# A minibinder against a PemK/MazF family toxin

Target sequence: MSSTAEYIPHRGDIIQARTGGRKDVWVVVSNDIRNAELDSFLAARVLAAGGTSPTRVTTSAADPLSGFISADHIVTIYRDEVDEKIGTLAPDTASALSRALRVAMP

Starting binder sequence: SALRKLYYTLRLKAEDDVSPEELEESMRENGGVLEELAAEEPEVREAREAFQSAEPEEIRRMVRRIVELLKRRLARQ

Predicted starting complex, target first:
Amino acid sequence: MSSTAEYIPHRGDIIQARTGGRKDVWVVVSNDIRNAELDSFLAARVLAAGGTSPTRVTTSAADPLSGFISADHIVTIYRDEVDEKIGTLAPDTASALSRALRVAMP
Amino acid sequence: SALRKLYYTLRLKAEDDVSPEELEESMRENGGVLEELAAEEPEVREAREAFQSAEPEEIRRMVRRIVELLKRRLARQ
Repeated sequence: MSSTAEYIPHRGDIIQARTGGRKDVWVVVSNDIRNAELDSFLAARVLAAGGTSPTRVTTSAADPLSGFISADHIVTIYRDEVDEKIGTLAPDTASALSRALRVAMP
Repeated sequence: SALRKLYYTLRLKAEDDVSPEELEESMRENGGVLEELAAEEPEVREAREAFQSAEPEEIRRMVRRIVELLKRRLARQ
């Protein structure tokens, strides 16, 4: 149970947020210490299509939705822009995303 | 749950910039859960039937209707 004012992002969280007037789905990728200290966090976009690549991770059967997480598409999101927490990535998917982030960030 | 995962998956696809063909494929891939729900819920059955006969320009609207019905079903659980 959470309210928008009380949400503390944790790495691996899957959320819906309104950024620039769009309702998009994101995965929190910034570390938990930063997320707790600041009113913003970094997140990678979840896409409905596009497939797997070195910088794009396909969700698994254990994840709370099916989609593709783009390590190339990272933005800053403010806590008050978060509409809903959908769930949290399965551990294997989170590991794959960490690898994809290292590929995208030379 | 399978129903909750279907809801968020279809919601993502309906809001993203995917083609009607991709939406149709997603509906086919998730047909089992929808078929089970359609057997219990007349509105879901009717929406699924309408989706099956929909023109390409109506596909997204039909999927959004189904997403709304899934949302309401989840709220009752």

The target is a type II toxin-antitoxin system toxin of the PemK/MazF family, from Streptomycetaceae. Its site combines strand residues, including Gln16, Val25, Arg45 to Leu47, Glu84 and Ile86, with loops at Ala48 to Ala49 and Ser60 to Gly67. All structures and binding outcomes here come from prediction rather than measurement.

The 77-residue binder meets this surface mainly through helix 1. Its Arg4, Lys5, Thr9 and Lys13 hydrogen-bond to the target's backbone, while its Tyr8 and Leu12 rest on largely nonpolar side chains. Binder Arg11 forms a salt bridge with target Glu84, and binder Asp16, in the following loop, forms one with target Arg45. Each mutant is built on and compared with the working design, the best sequence so far.

## Helix 1 and the loop that follows

Lys13Ala with Glu36Ala makes the binder a better predicted partner for the target. In helix 1, Lys13 lies against target Ala48 and hydrogen-bonds to its backbone, whereas alanine only grazes it. Binder position 36, in helix 2, has no lasting target contact either way. Binder Leu12 gains packing against target Leu47, so a smaller neighbour may let it settle more fully, though neither substitution is tested alone. Both are carried forward in the working design.

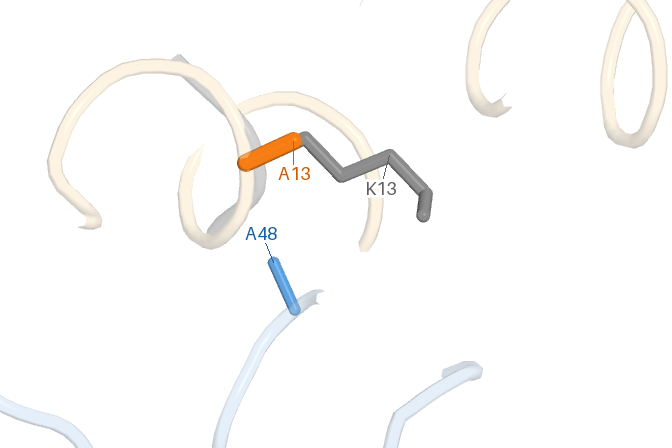
Lys13Ala beside target Ala48, with the old side chain in gray, the new one in orange and the target in blue. Throughout, dashed lines are the polar contacts of just the one model drawn; the text counts only contacts that most of the models share.

Against the working design, the Leu12Trp and Glu22Met mutant is predicted to bind far more weakly. Leu12 sits among target Val25, Val46, Leu47, Ala48 and Leu65, a nonpolar patch well suited to leucine, and Glu22 in helix 2 leans on target Ala49. The mutant cannot be placed reliably, so its contacts are unknown. Tryptophan is plausibly too bulky for the patch, although Glu22Met may contribute. Neither is kept.

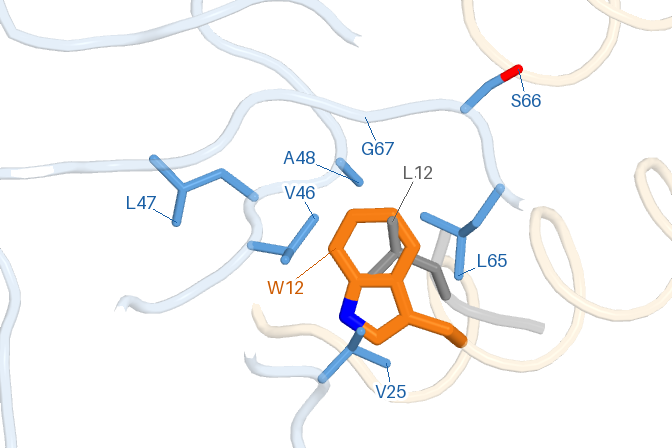
Leu12Trp among target Val25, Val46, Leu47, Ala48 and Leu65.

With Tyr8Glu and Asp16Leu, predicted binding deteriorates sharply. Tyr8 lies across target Leu65, Glu84 and Ile86 and hydrogen-bonds to Glu84. Asp16 pairs with target Arg45, touches Ala48 and bonds to its backbone. No dependable pose emerges for the mutant. Glutamate would bring negative charge toward target Glu84, and leucine cannot form a salt bridge, so either could be responsible. Both are dropped.

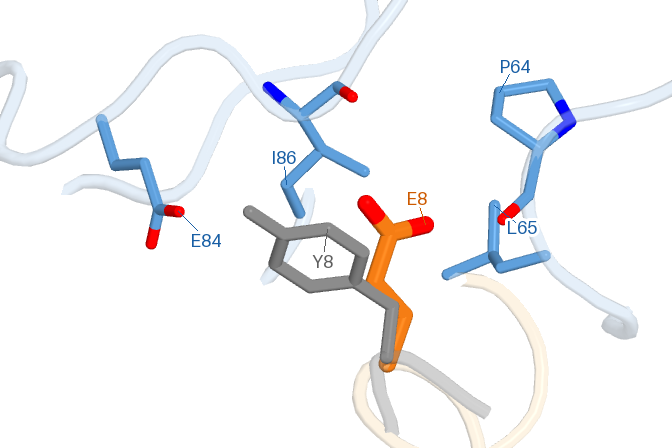
Tyr8Glu, laid onto the earlier design's pose, with target Pro64, Leu65, Glu84 and Ile86.

For Lys5Arg with Ala13Asp, modelled binding suffers. The Lys5 amine donates hydrogen bonds to the backbone of target Ser60, Ala61 and Asp63, while its stem lies along Pro64 and Leu65. Arginine packs more widely on this loop but loses the Ala61 bond. Asp13, like alanine, only brushes target Ala48. Elsewhere, binder Leu12 loses target Val46, and binder Asp16 comes near the like charge of target Asp24. The helix may be seated less well, and the pair is set aside.

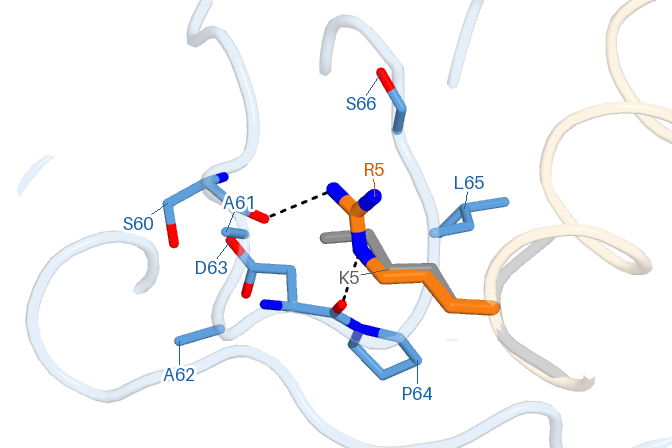
Lys5Arg against the target loop from Ser60 to Ser66.

Tyr8Phe with Asp16Ser leaves the binder's predicted affinity about the same. Phenylalanine keeps the packing on target Leu65, Glu84 and Ile86 without the hydrogen bond. Serine gives up the salt bridge to target Arg45 and the bond to Ala48, and binder Leu12 loses target Val46 and Leu47. Unless the substitutions offset each other, the ring at position 8 seems to matter more than its hydroxyl, and the Asp16 salt bridge seems dispensable. The working design stays as it is.

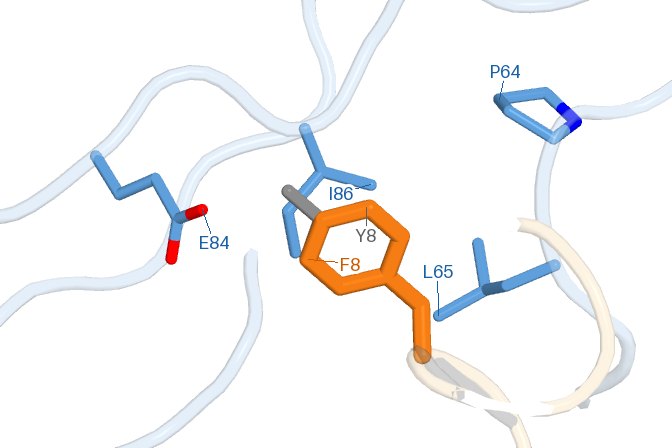
Tyr8Phe with target Pro64, Leu65, Glu84 and Ile86.

## The side facing target Glu84

The Tyr8His and Arg11Ile mutant is expected to bind much more weakly than the working design. Histidine still touches target Leu65 and Ile86 but not Glu84, and isoleucine trades the Glu84 salt bridge for packing on target Gln16. Binder Lys5 loses its bond to target Ser60, and binder Leu12 loses target Leu65. New hydrogen bonds, from the binder's Glu15 backbone to target Arg22 and from binder Glu29 and Asn30 to target Ser66, do not compensate. Releasing Glu84 may let the binder shift, and the mutant is discarded.

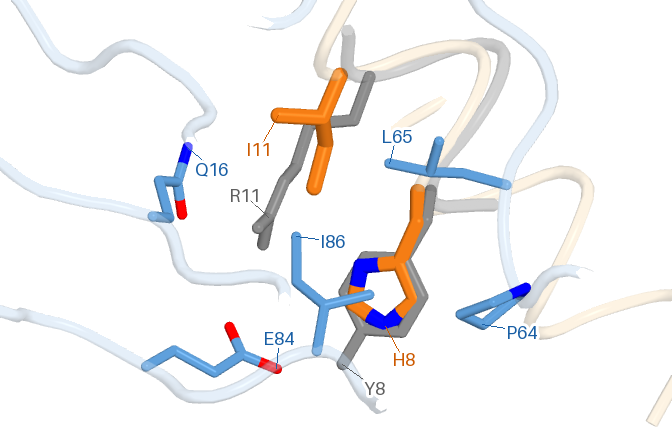
Tyr8His and Arg11Ile with target Gln16, Leu65, Glu84 and Ile86.

With Lys5Arg and Tyr8Ala, computed binding falls steeply. Arginine again misses the backbone bond to target Ala61. Alanine reaches only target Leu65, giving up Glu84 and Ile86, and binder Leu12 comes off Leu65. The drop exceeds that of the earlier Lys5Arg mutant, which suggests that removing the ring's broad packing surface is costly. Neither substitution is retained.

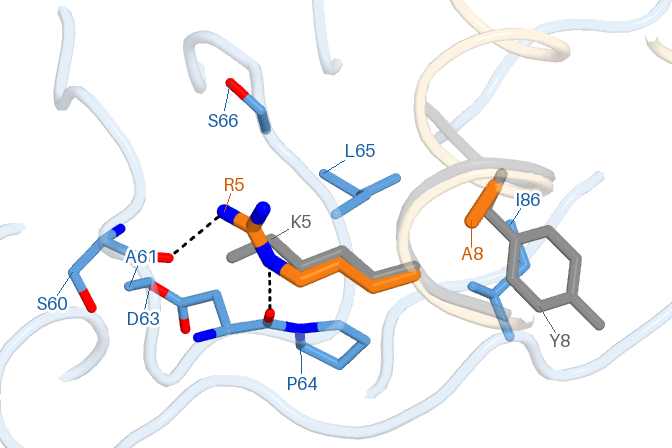
Lys5Arg and Tyr8Ala with target Ser60, Ala61, Asp63, Leu65 and Ile86.

In the case of Arg11Pro with Val18Gln, predicted binding suffers badly. Arg11 supplies the salt bridge to target Glu84, while Val18, in the binder's loop, only skims target Ala48 and Ala49. The mutant has no trustworthy placement. Proline removes the charge and lacks the backbone NH that a helix relies on, making it the likelier cause, though it is not isolated. The pair is rejected.

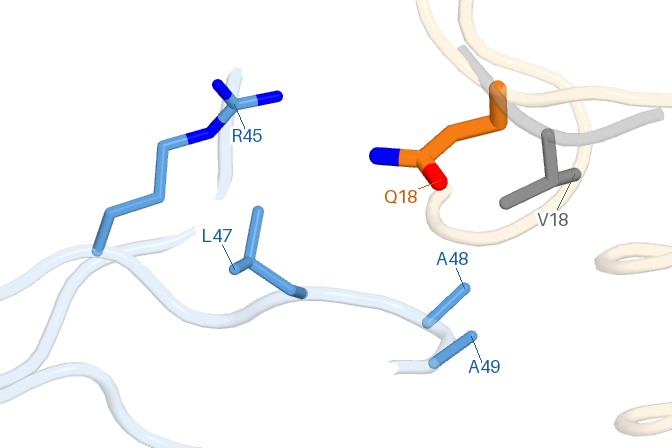
Val18Gln near target Arg45, Leu47, Ala48 and Ala49.

Arg11His with Asp16Val makes the modelled binding far worse. The original residues form salt bridges with target Glu84 and Arg45 respectively, and the mutant's position is too uncertain to assign new contacts. Histidine is shorter than arginine and mostly neutral, and valine is branched and nonpolar. Since serine appears tolerated at binder position 16, suspicion falls on losing Arg11, although valine may also suit the loop poorly. Neither is adopted.

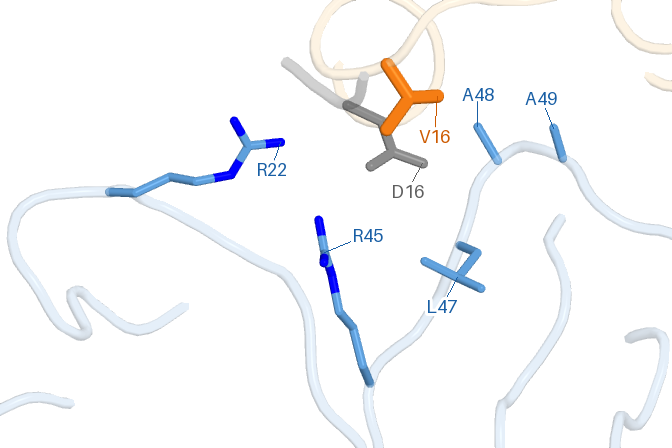
Asp16Val near target Arg22, Arg45, Leu47, Ala48 and Ala49.

## The early turns of helix 1

Compared with the working design, the Thr9Asp mutant is predicted to bind far more weakly. Threonine rests on target Ser66 and bonds to its backbone. Aspartate keeps these contacts and adds a bond to the serine side chain. However, binder Lys5 switches to target Ser66 and abandons the backbone of Ser60, Ala61 and Asp63. Binder Glu15 gains a bond to target Gln16, and binder Asp16 nears the like-charged target Asp24. The new carboxylate may draw Lys5 out of place, showing how a local gain can cost a neighbour its contacts. Thr9 stays.

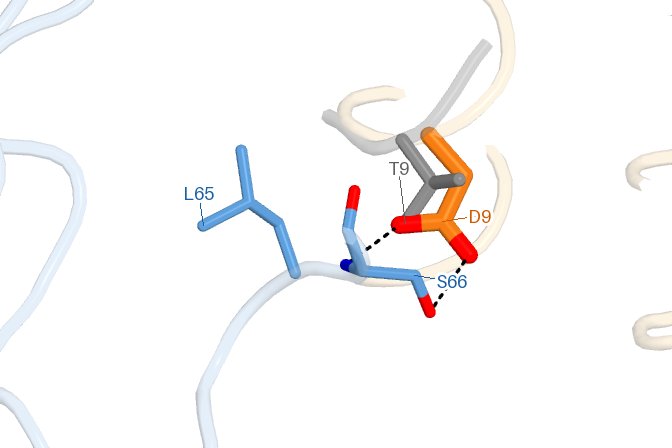
Thr9Asp beside target Leu65 and Ser66.

With Arg4Asn, predicted binding holds about steady. Although Arg4 bonds to the backbone of target Ile86 in the starting binder, it only grazes Lys85 and Ile86 in the working design. The shorter asparagine makes no persistent contact, so this edge position appears to contribute little. The substitution is not carried forward.

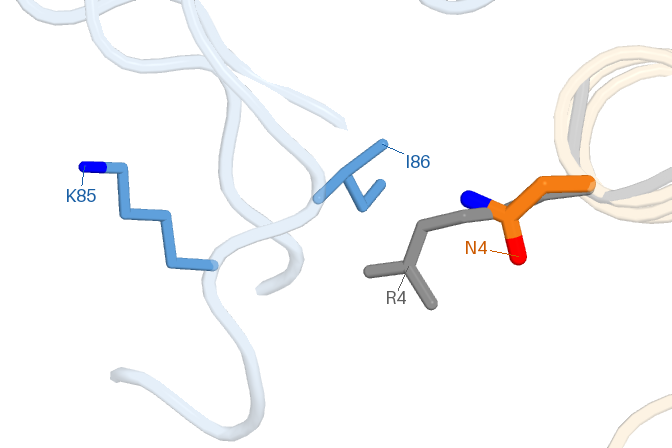
Arg4Asn near target Lys85 and Ile86.

For Lys5Leu with Tyr8Phe, expected binding suffers heavily. Leucine has no side-chain donor for the backbone of target Ser60, Ala61 and Asp63, and it scarcely reaches that loop. Phenylalanine preserves the ring's packing without the bond to target Glu84, while binder Leu12 loses target Leu65. Because Tyr8Phe is tolerated alongside Asp16Ser, Lys5Leu is the more probable cause. Both are dropped.

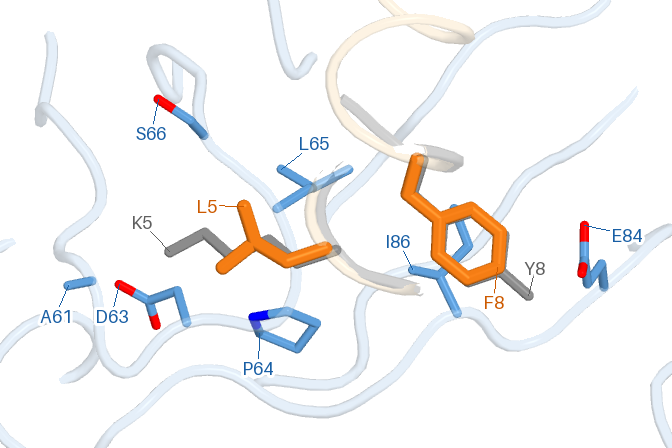
Lys5Leu and Tyr8Phe with target Ala61, Asp63, Pro64, Leu65, Glu84 and Ile86.

Thr9His makes the binder's predicted affinity much worse. Like threonine, histidine lies on target Ser66 and bonds to its backbone. Binder Leu12 loses target Leu65, and binder Asp16 gains packing on target Leu47. These modest changes do not explain so large a drop, though the ring may be too big for this spot. The working design keeps threonine.

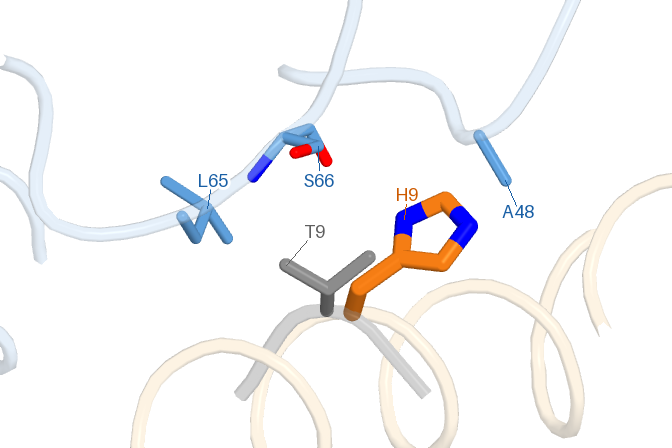
Thr9His with target Ala48, Leu65 and Ser66.

## Helix 4 and the flanks of the interface

The Arg61Glu and Met62Ile mutant and the working design are predicted to bind about equally. Both positions lie in the binder's helix 4, with no sustained target contact before or after. That probably explains why even a charge reversal passes with little effect. Neither substitution is taken up.

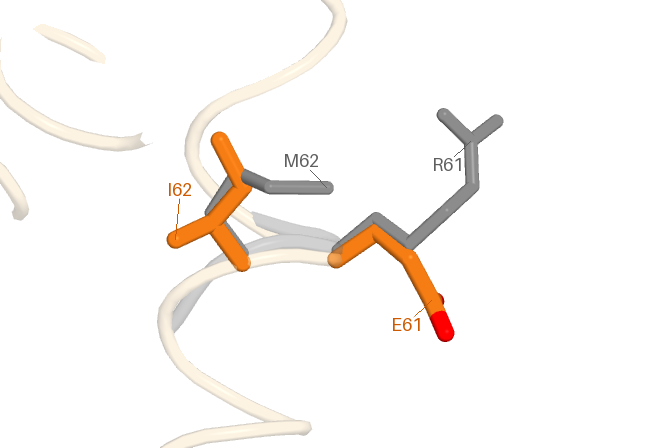
Arg61Glu and Met62Ile, with no target residue close enough to be drawn.

With Arg11Tyr and Asp16Glu, modelled binding deteriorates greatly. Tyrosine lies against target Gln16 and Val25 instead of pairing with Glu84. Glutamate touches target Leu47 and Ala48 and keeps the Ala48 backbone bond, but loses the Arg45 salt bridge despite its unchanged charge. Binder Tyr8 also loses its packing on target Glu84, and binder Lys5 its bond to target Ser60. Added packing seems a poor replacement for the Arg11 charge pair, though the two effects cannot be separated. The mutant is set aside.

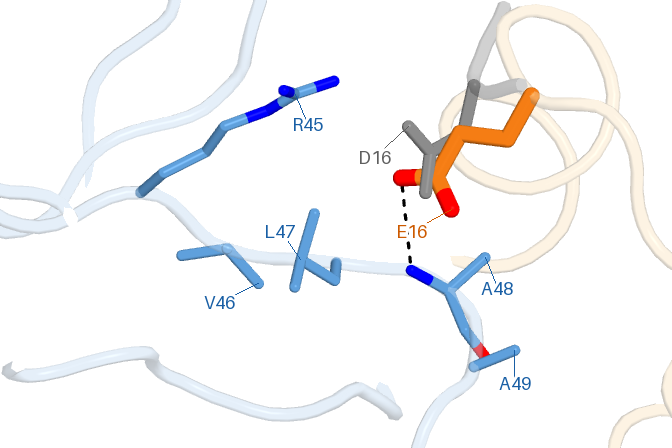
Asp16Glu beside target Arg45, Val46, Leu47, Ala48 and Ala49.

As for Lys5Gln with Glu15Met, predicted binding is essentially unaffected. Glutamine retains the backbone bonds to target Ser60 and Asp63 and the packing on Pro64 and Leu65, but not the Ala61 bond. In helix 1, Glu15 hardly reaches target Lys23, whereas methionine settles on target Gln16, Asp24 and Val25. Binder Asp17 takes over the salt bridge to target Arg45 from Asp16, touching target Arg22 and approaching the like-charged Asp24. Binder Tyr8 and Leu12 lose packing on target Glu84 and Leu47 respectively. A neutral donor may suffice at position 5, or methionine may offset a loss there. The working design is unchanged.

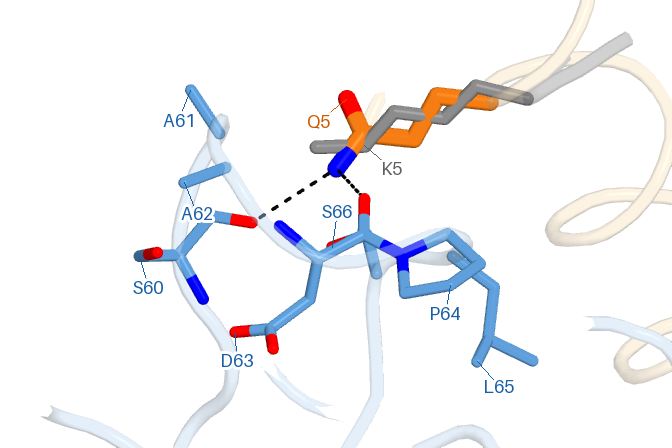
Lys5Gln against the target loop from Ser60 to Ser66.

## The surface around target Ala48

The Leu12Phe mutant is expected to bind more weakly than the working design. Phenylalanine touches the same target residues as leucine: Val25, Val46, Leu47, Ala48 and Leu65. The only other change brings binder Asp16 near the negative charge of target Asp24, so the contacts explain little. Taken with the tryptophan mutant, this suggests that a flat aromatic ring fits the patch less well than a branched aliphatic chain. Leu12 stays.

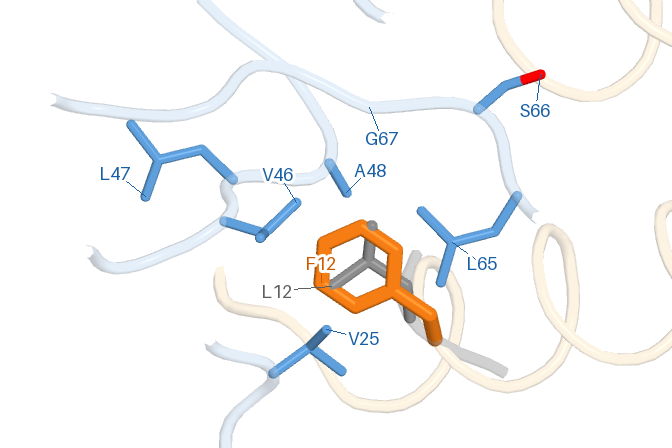
Leu12Phe among target Val25, Val46, Leu47, Ala48 and Leu65.

With Ser26Ile, predicted binding improves over the working design. Serine, in helix 2, makes no stable target contact, while the larger isoleucine reaches target Ala48. It probably extends the nonpolar contact that binder Leu12 makes there. As the only substitution in this mutant, it accounts for the gain and is carried forward.

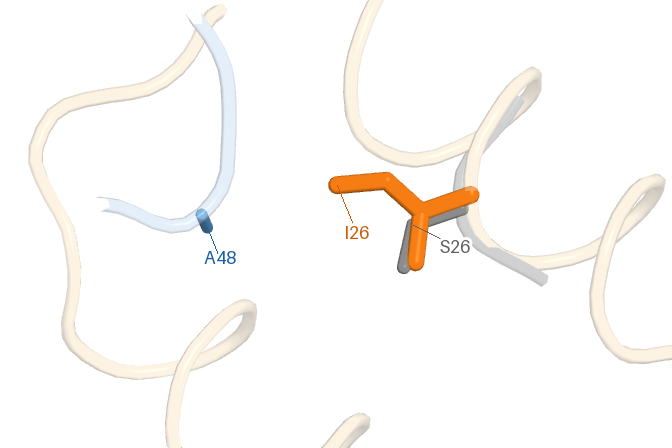
Ser26Ile beside target Ala48.

## The whole interface

The best design carries Lys13Ala, Ser26Ile and Glu36Ala. It is predicted to bind far better than the starting binder, and its interface is modelled with confidence.

Final binder sequence: SALRKLYYTLRLAAEDDVSPEELEEIMRENGGVLEALAAEEPEVREAREAFQSAEPEEIRRMVRRIVELLKRRLARQ

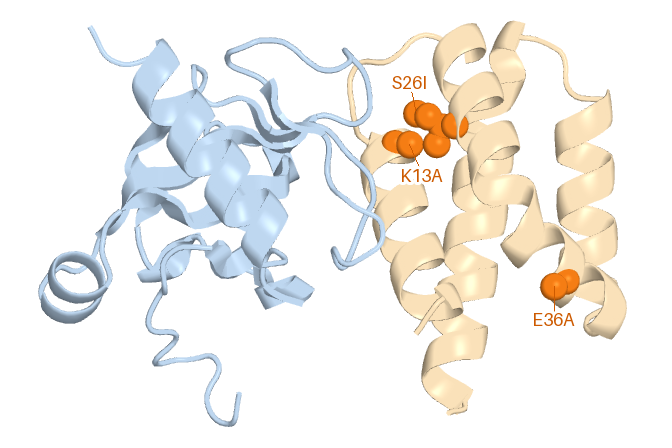
The whole final complex, with the target in pale blue, the binder in pale orange and the side chains that differ from the start as orange spheres.

The predictions favor an interface carried by binder positions 5, 8, 9, 11 and 12. Position 5 calls for a hydrogen-bond donor to the backbone of the target's Ser60 to Asp63 loop. Lysine serves and glutamine may, while both arginine mutants fare worse. Position 8 suits tyrosine or phenylalanine over target Leu65 and Ile86, and position 9 suits a small, neutral threonine against target Ser66. At position 11, arginine pairs with target Glu84 and, in the final design, bonds to Gln16. Every replacement fares much worse, although each comes with a second substitution. Position 12 favors leucine on the nonpolar patch.

Around this core, the predictions favor isoleucine at binder position 26 against target Ala48, and possibly a small residue at 13. Binder Asp16 can apparently give up its salt bridge, and binder positions 4, 61 and 62 tolerate the changes tried. The computed outcomes argue against aromatic bulk at 12, aspartate or histidine at 9 and, less directly, removing the donor at 5, the six-membered ring at 8 or the positive charge at 11.